The surface covered by this minibinder lay on a FeoA-like domain of a ferrous iron transporter protein. It comprised an exposed strand edge, the adjoining face of the sheet and a neighboring helical patch.

Target sequence: MVSLVNVPVSKVVIVKGFAGGRGMVMRLMQLGIHPGDRIRVLSVAPFGGAIFIENLTSGGKVAIGRGIARRIIVDYV

Starting binder sequence: MSIEEEIKEEVEEEAANLAKFLPDKDKEEKVERLVNLALRQLLRMLDEEDEEDAYVRIVDPEHGIIVTIVFIDGDLNLRVIEKDKDEQQ

Predicted starting complex, target first:
Amino acid sequence: MVSLVNVPVSKVVIVKGFAGGRGMVMRLMQLGIHPGDRIRVLSVAPFGGAIFIENLTSGGKVAIGRGIARRIIVDYV
Amino acid sequence: MSIEEEIKEEVEEEAANLAKFLPDKDKEEKVERLVNLALRQLLRMLDEEDEEDAYVRIVDPEHGIIVTIVFIDGDLNLRVIEKDKDEQQ
């Protein structure tokens, strides 16, 4: 299992869980990100910028701040 | 004050980058408008309601667009859904 921040562009991963408190987990679920979701990394902004993903399960494109992205635990498919 | 300008610039940059990946380019202007509405509400909540974390969601059901902005732990997160109405139903 790895953090989303270490996933290369174009790769598809499965969300396994979150490293954080319930408030952060609730906010991530408001972004449509749940355990079991398949997501693809579209791009990464330079200089610690956002990670852009597509949620293949729940839909939508998401820009995720790096601090939050570190707390999203994933596996490669 | 510069914090609000930084949030605005970050949202605009994130929206522009997300727009590159939208399947329907005809909706790009509508998405930008919804993002700006969500941004204004987010900034109001952070400033006027003394919130440290904020969540704003704006729905355009006619065009199948949902915009969500989450500000938590100093991080800004933006989600854009562009559905082909009933595509999933």
């Amino acid at each position: 299992m790895v953090s989303l921040v270490n996933v290369p562009v174009s790769k598809v991963v499965i969300v396994k869980g979150f490293a954080g408190g319930r408030g952060m987990v609730m906010r991530l679920m408001q972004l449509g990100i749940h355990p079991g979701d398949r997501i693809r990394v579209l791009s990464v902004a330079p200089f610690g910028g956002a990670i852009f993903i597509e949620n293949l399960t729940s839909g939508g494109k998401v820009a995720i701040g790096r601090g939050i992205a570190r707390r999203i635990i994933v596996d490669y498919v | 004050m510069s914090i609000e300008e930084e949030i605005k610039e970050e949202v605009e940059e994130e929206a522009a980058n997300l727009a590159k990946f939208l399947p329907d380019k005809d909706k790009e202007e509508k998405v930008e408008r919804l993002v700006n509405l969500a941004l204004r509400q987010l900034l109001r909540m952070l400033d006027e309601e003394d919130e440290e974390d904020a969540y704003v969601r704006i729905v355009d059901p006619e065009h199948g667009i949902i915009v969500t902005i989450v500000f938590i732990d100093g991080d800004l997160n933006l989600r854009v859904i562009e559905k082909d109405k009933d595509e999933q139903q």

The binder's third strand paired with the target's K61 and A63, while its first helix lay across the target's F52. All structures and effects described here were computed, and none was measured. Each step was compared with the parent, the best design up to that point.

## Step 1: position 80

The first substitution was V to I at position 80, where the binder's backbone was hydrogen bonded to the target's K61. The change was predicted to make a much stronger binder, and the variant became the parent. I80 kept the backbone bond, and the binder's L22 now also touched K61. The extra carbon may have improved local packing while preserving the β-branched shape that suits a strand.

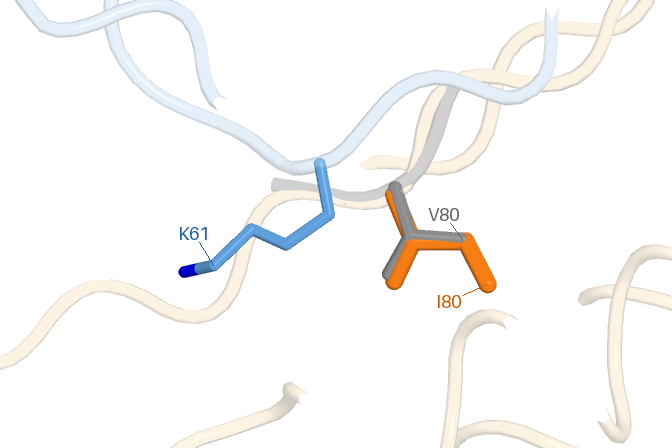
V to I at position 80 beside the target's K61, with the old side chain gray, the new one orange and target residues blue. Throughout, dashed lines are the polar contacts of just the one model drawn; only those that persist from model to model count as bonds in the text.

## Step 2: positions 9 and 78

Next came E to A at position 9 and L to M at position 78. E9, in the first helix, had no regular target contact, while L78 shared a backbone hydrogen bond with the target's A63. Together they increased the predicted affinity, and both were carried forward. The contacts at both positions were unchanged and did not explain the gain, which could not be assigned to either substitution.

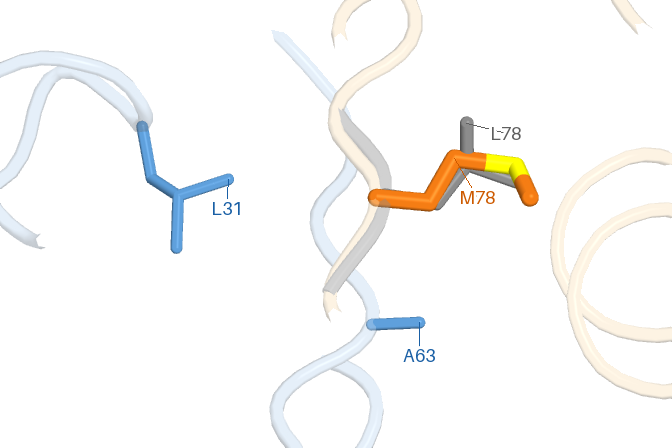
L to M at position 78, with the target's L31 and A63.

## Step 3: position 57

R57, in the binder's first strand, made a hydrogen bond to the backbone of the target's Q30. With R to V at position 57, the computed strength of binding fell sharply, and the parent was retained. Valine made no lasting target contact, probably because its short, nonpolar side chain could neither reach that backbone nor donate a hydrogen bond.

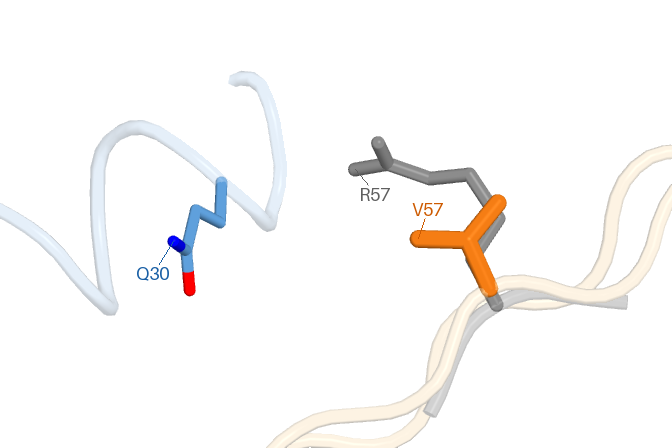
R to V at position 57, near the target's Q30.

## Step 4: position 72

The substitution I to F at position 72 altered a second-strand residue that rested against the target's M24, R27 and I68. Predicted affinity rose, and this variant became the parent. F72 kept those partners and added the target's G23. Glycine leaves a helix surface exposed, and the broad ring probably covered it better.

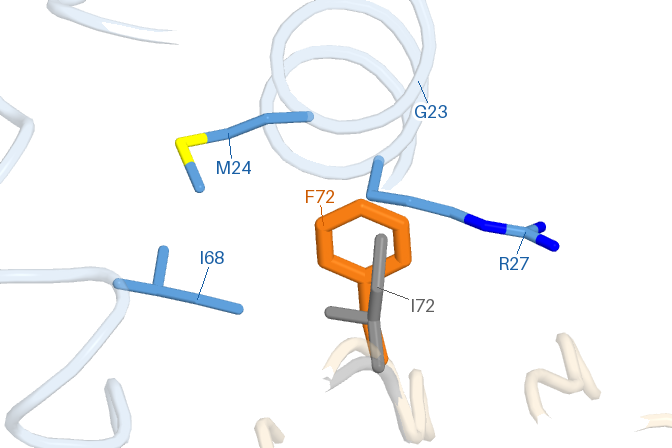
I to F at position 72, among the target's G23, M24, R27 and I68.

## Step 5: positions 21 and 35

This step combined F to Y at position 21 with V to A at position 35. F21, in the first helix, lay against the target's L42 and K61, whereas V35, in the second, had no consistent target contact. The pair was predicted to give a weaker binder and was discarded. Y21 kept its partners and added a hydrogen bond to the target's S43, but the binder's L22 lost contact with K61. This step alone could not show which substitution was responsible.

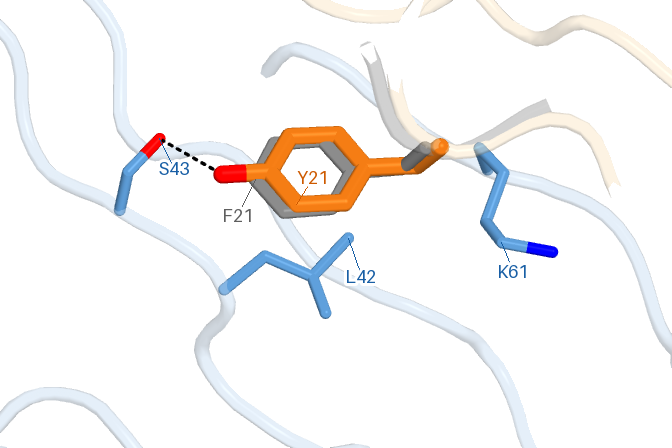
F to Y at position 21, with the target's L42, S43 and K61.

## Step 6: position 79

R79, in the pairing strand, formed hydrogen bonds to the backbone of the target's L31, S58 and G59 and to the S58 side chain, and it leaned on L31 and V62. Introducing R to W at position 79 greatly decreased the predicted affinity, so the parent stood. The complex could no longer be modelled reliably. A bulky indole presumably could not reproduce the bonding of arginine's long, flexible side chain.

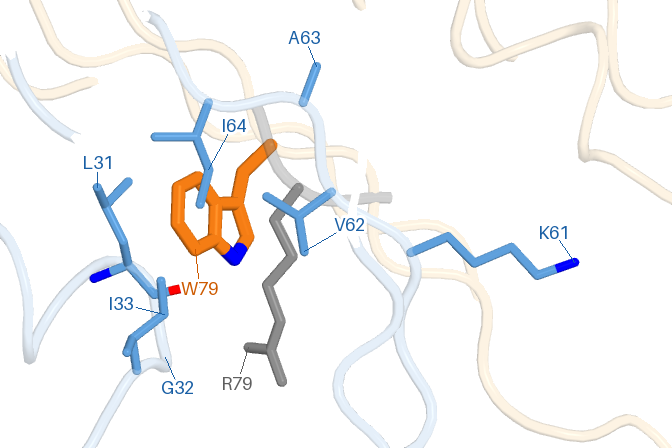
R to W at position 79, with target residues including L31, G32 and V62.

## Step 7: position 55

Y55, in the binder's first strand, touched the target's Q30. With Y to V at position 55, the computed strength of binding held roughly steady, and the parent was kept. V55 touched both Q30 and R27 of the target, suggesting that a small hydrophobic group could do the work of the ring.

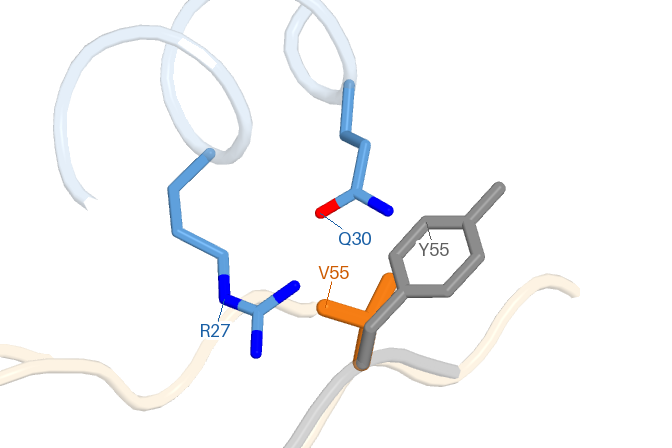
Y to V at position 55, beside the target's R27 and Q30.

## Step 8: positions 21 and 53

Here F to Y at position 21 accompanied D to E at position 53. F21 contacted the target's L42 and K61, and the loop residue D53 grazed its R27. Predicted affinity was essentially level, and neither substitution was kept. Y21 added hydrogen bonds to the target's S43 and K61, the latter through backbone, and E53 formed a salt bridge with R27. Meanwhile, a salt bridge between the binder's D73 and the target's R71 disappeared. The new polar contacts brought no evident net benefit.

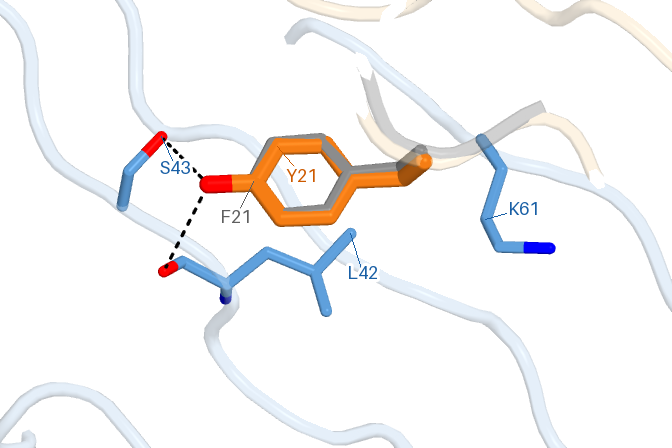
F to Y at position 21, shown against the target's L42, S43 and K61.

## Step 9: positions 14 and 55

The substitution E to Q at position 14 was paired with Y to V at position 55. E14, in the first helix, covered the target's A50, F52 and A63, and Y55 touched its Q30. The variant was predicted to be about as good a binder as the parent, which remained. Q14 kept the same partners, suggesting that shape mattered more than charge, and V55 again added R27. The binder's L76 gained a backbone hydrogen bond with the target's G65, while the D73 bridge was lost.

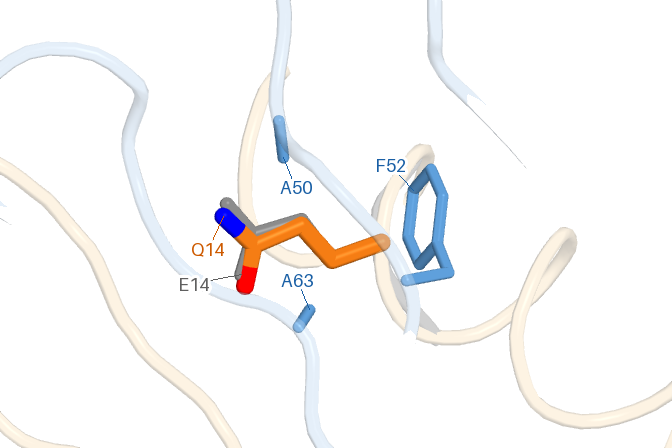
E to Q at position 14, over the target's A50, F52 and A63.

## Step 10: position 72

F72 lay against the target's G23, M24, R27 and I68. Introducing F to M at position 72 decreased the predicted affinity, and phenylalanine stayed. Methionine missed G23, as isoleucine had, and the D73 bridge was absent. Both comparisons suggested that this patch preferred a flat ring to an aliphatic chain.

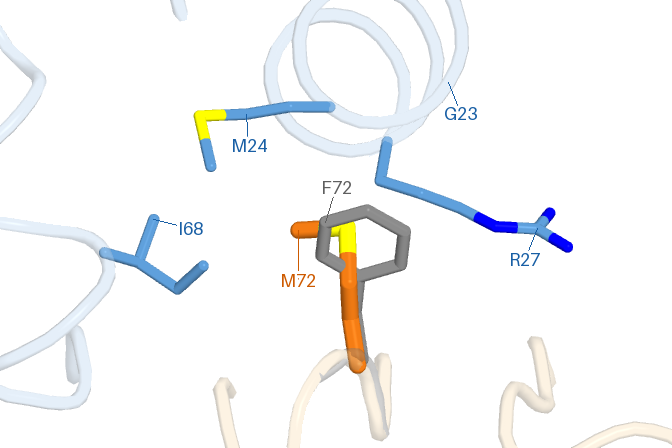
F to M at position 72, among the target's G23, M24, R27 and I68.

## Step 11: position 75

D75, in the pairing strand, touched the target's G65 and I68 and made hydrogen bonds to the backbone of G67 and I68. With D to E at position 75, the computed strength of binding persisted, and the parent was retained. E75 kept the hydrogen bonds, although packing against I68 and the D73 bridge were lost. Either carboxylate could apparently cap the exposed amides at the start of this target helix.

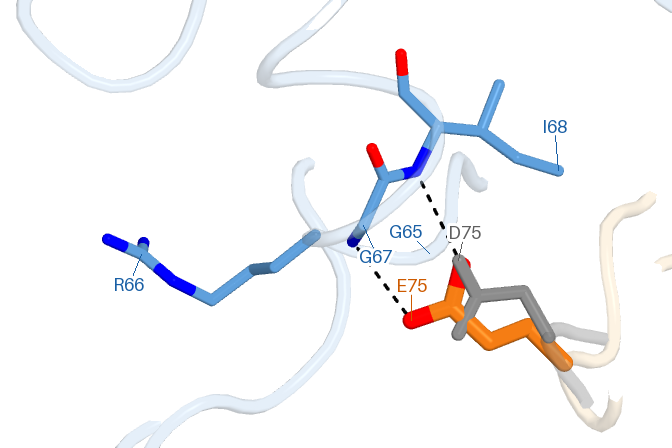
D to E at position 75, beside the target's G65, R66, G67 and I68.

## Step 12: position 21

The substitution F to Y at position 21 was now made alone, at the ring touching the target's L42 and K61. Predicted affinity hardly moved, so the parent stood. Y21 bonded to S43 and K61 as in step 8, and the D73 bridge was lost. Because tyrosine alone was tolerated, the decline in step 5 probably involved V to A at position 35, perhaps through poorer packing within the binder.

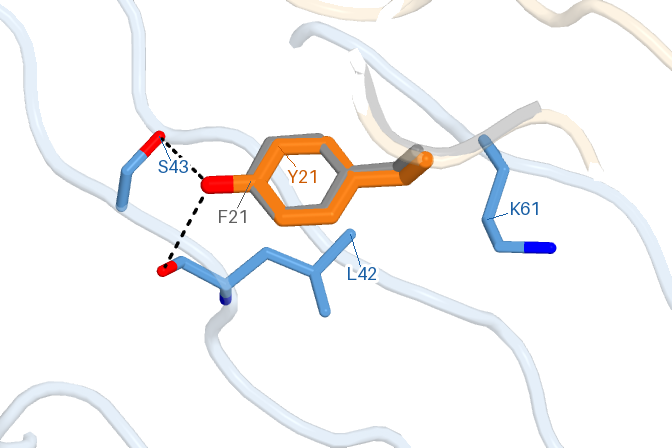
F to Y at position 21, next to the target's L42, S43 and K61.

## Step 13: position 53

Likewise, D to E at position 53 was made alone, where aspartate only brushed the target's R27. It was predicted to leave an equally good binder and was not adopted. The longer E53 formed a salt bridge with R27, but such pairs often yield little because both charges must shed water.

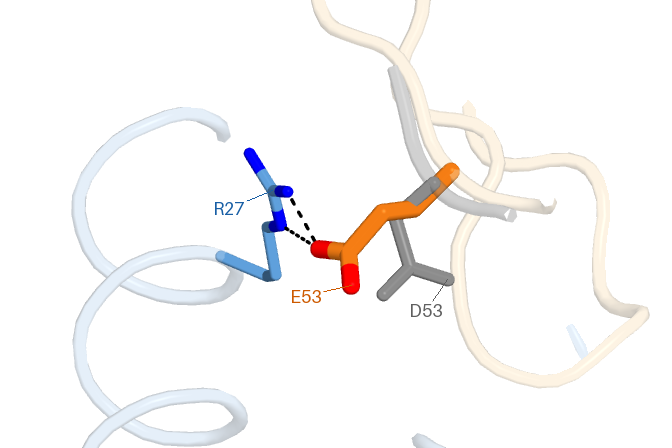
D to E at position 53, near the target's R27.

## Step 14: position 81

I81, in the pairing strand, made only glancing contact with the target's G60. Introducing I to H at position 81 lowered the predicted affinity, and the variant was set aside. H81 skimmed the target's G59 and G60, and the binder's R79 gained contact with G32, but the L22 contact with K61 and the D73 bridge were lost. Removing a β-branched residue may have unsettled the strand.

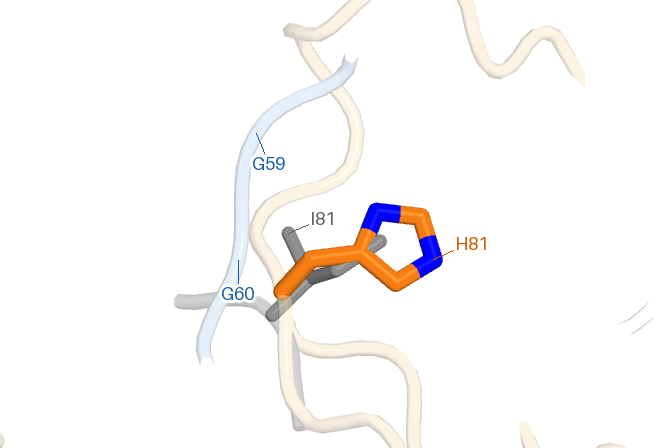
I to H at position 81, beside the target's G59 and G60.

## Step 15: positions 21 and 77

This step joined F to Q at position 21 with N to I at position 77. F21 rested on the target's L42 and K61, while N77, in the pairing strand, touched its L31 and bonded to the G65 backbone. The computed strength of binding dropped steeply, and the parent was kept. No dependable arrangement of the complex emerged. Losing the aromatic ring, the amide's hydrogen bond or both could have been the cause.

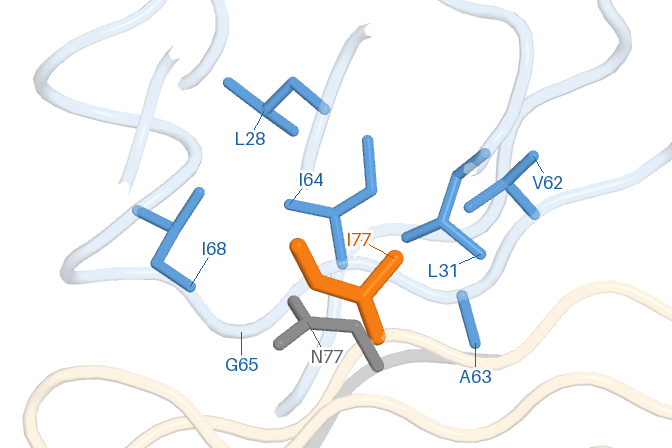
N to I at position 77, with target residues including L31, G65 and I68.

## Step 16: position 79

The substitution R to H at position 79 replaced the arginine bonded to the target's L31, S58 and G59. Predicted affinity was far lower, and arginine stayed. As with tryptophan, the binder's placement became uncertain. Since both a smaller and a larger ring fared badly, the site probably depended on arginine's reach, charge and hydrogen bond donors rather than on bulk.

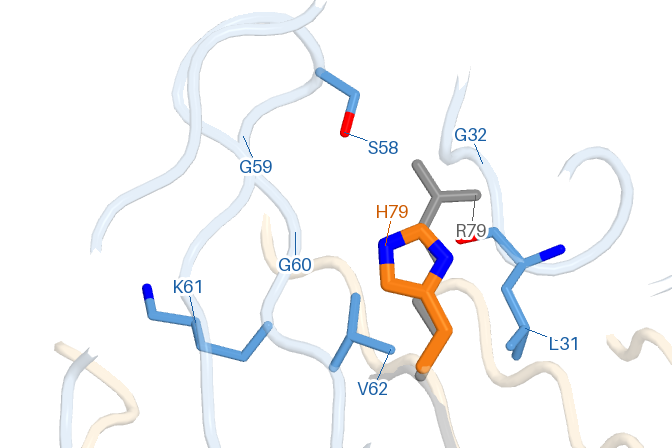
R to H at position 79, with target residues including L31, S58, G59 and V62.

## Step 17: position 13

E13, in the first helix, had no persistent target contact. Swapping in E to Q at position 13 was predicted to leave a comparable binder, and the parent remained. Q13 also stayed clear of the target. The D73 bridge vanished here too, and its loss in so many neutral variants suggested that it contributed little.

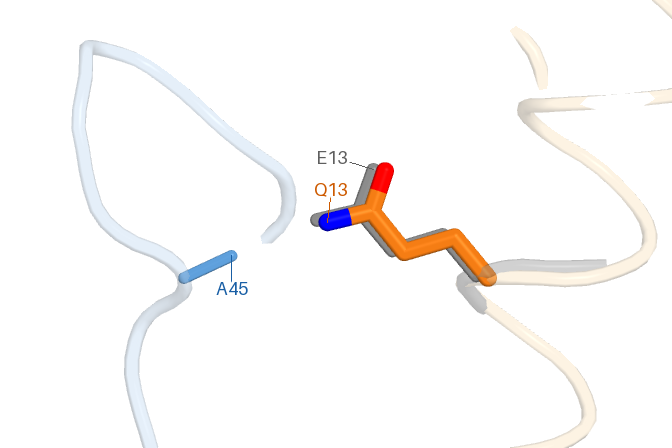
E to Q at position 13, with the target's A45.

## What the predictions favored

The best design was the parent from step 4, carrying E to A at position 9, I to F at position 72, L to M at position 78 and V to I at position 80. It was predicted to bind far better than the starting design, with a confidently modelled interface.

Final binder sequence: MSIEEEIKAEVEEEAANLAKFLPDKDKEEKVERLVNLALRQLLRMLDEEDEEDAYVRIVDPEHGIIVTIVFFDGDLNMRIIEKDKDEQQ

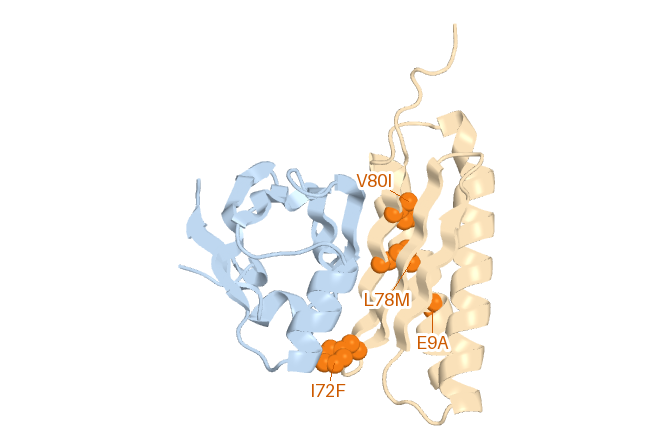
The final complex, with the target pale blue, the binder pale orange and side chains that differ from the start as orange spheres.

The predictions favored a binder strand paired with the target's K61 and A63 through positions 80 and 78, with isoleucine at 80 and 81. Along that strand, they favored arginine at 79 to engage the target's backbone at L31, S58 and G59, and accepted either acidic residue at 75 to meet G67 and I68. Phenylalanine at binder position 72 best covered the target's helical patch around G23. On the binder's first helix, L18 lay over the target's F52, and either phenylalanine or tyrosine served at 21, against L42 and K61.

The predictions disfavored tryptophan or histidine at binder position 79, valine in place of R57, methionine at 72 and histidine at 81. Glutamine at 21 combined with isoleucine at 77 was also best avoided, as was, less certainly, alanine at 35. Extra polar contacts with the target's S43 or R27 offered no predicted advantage.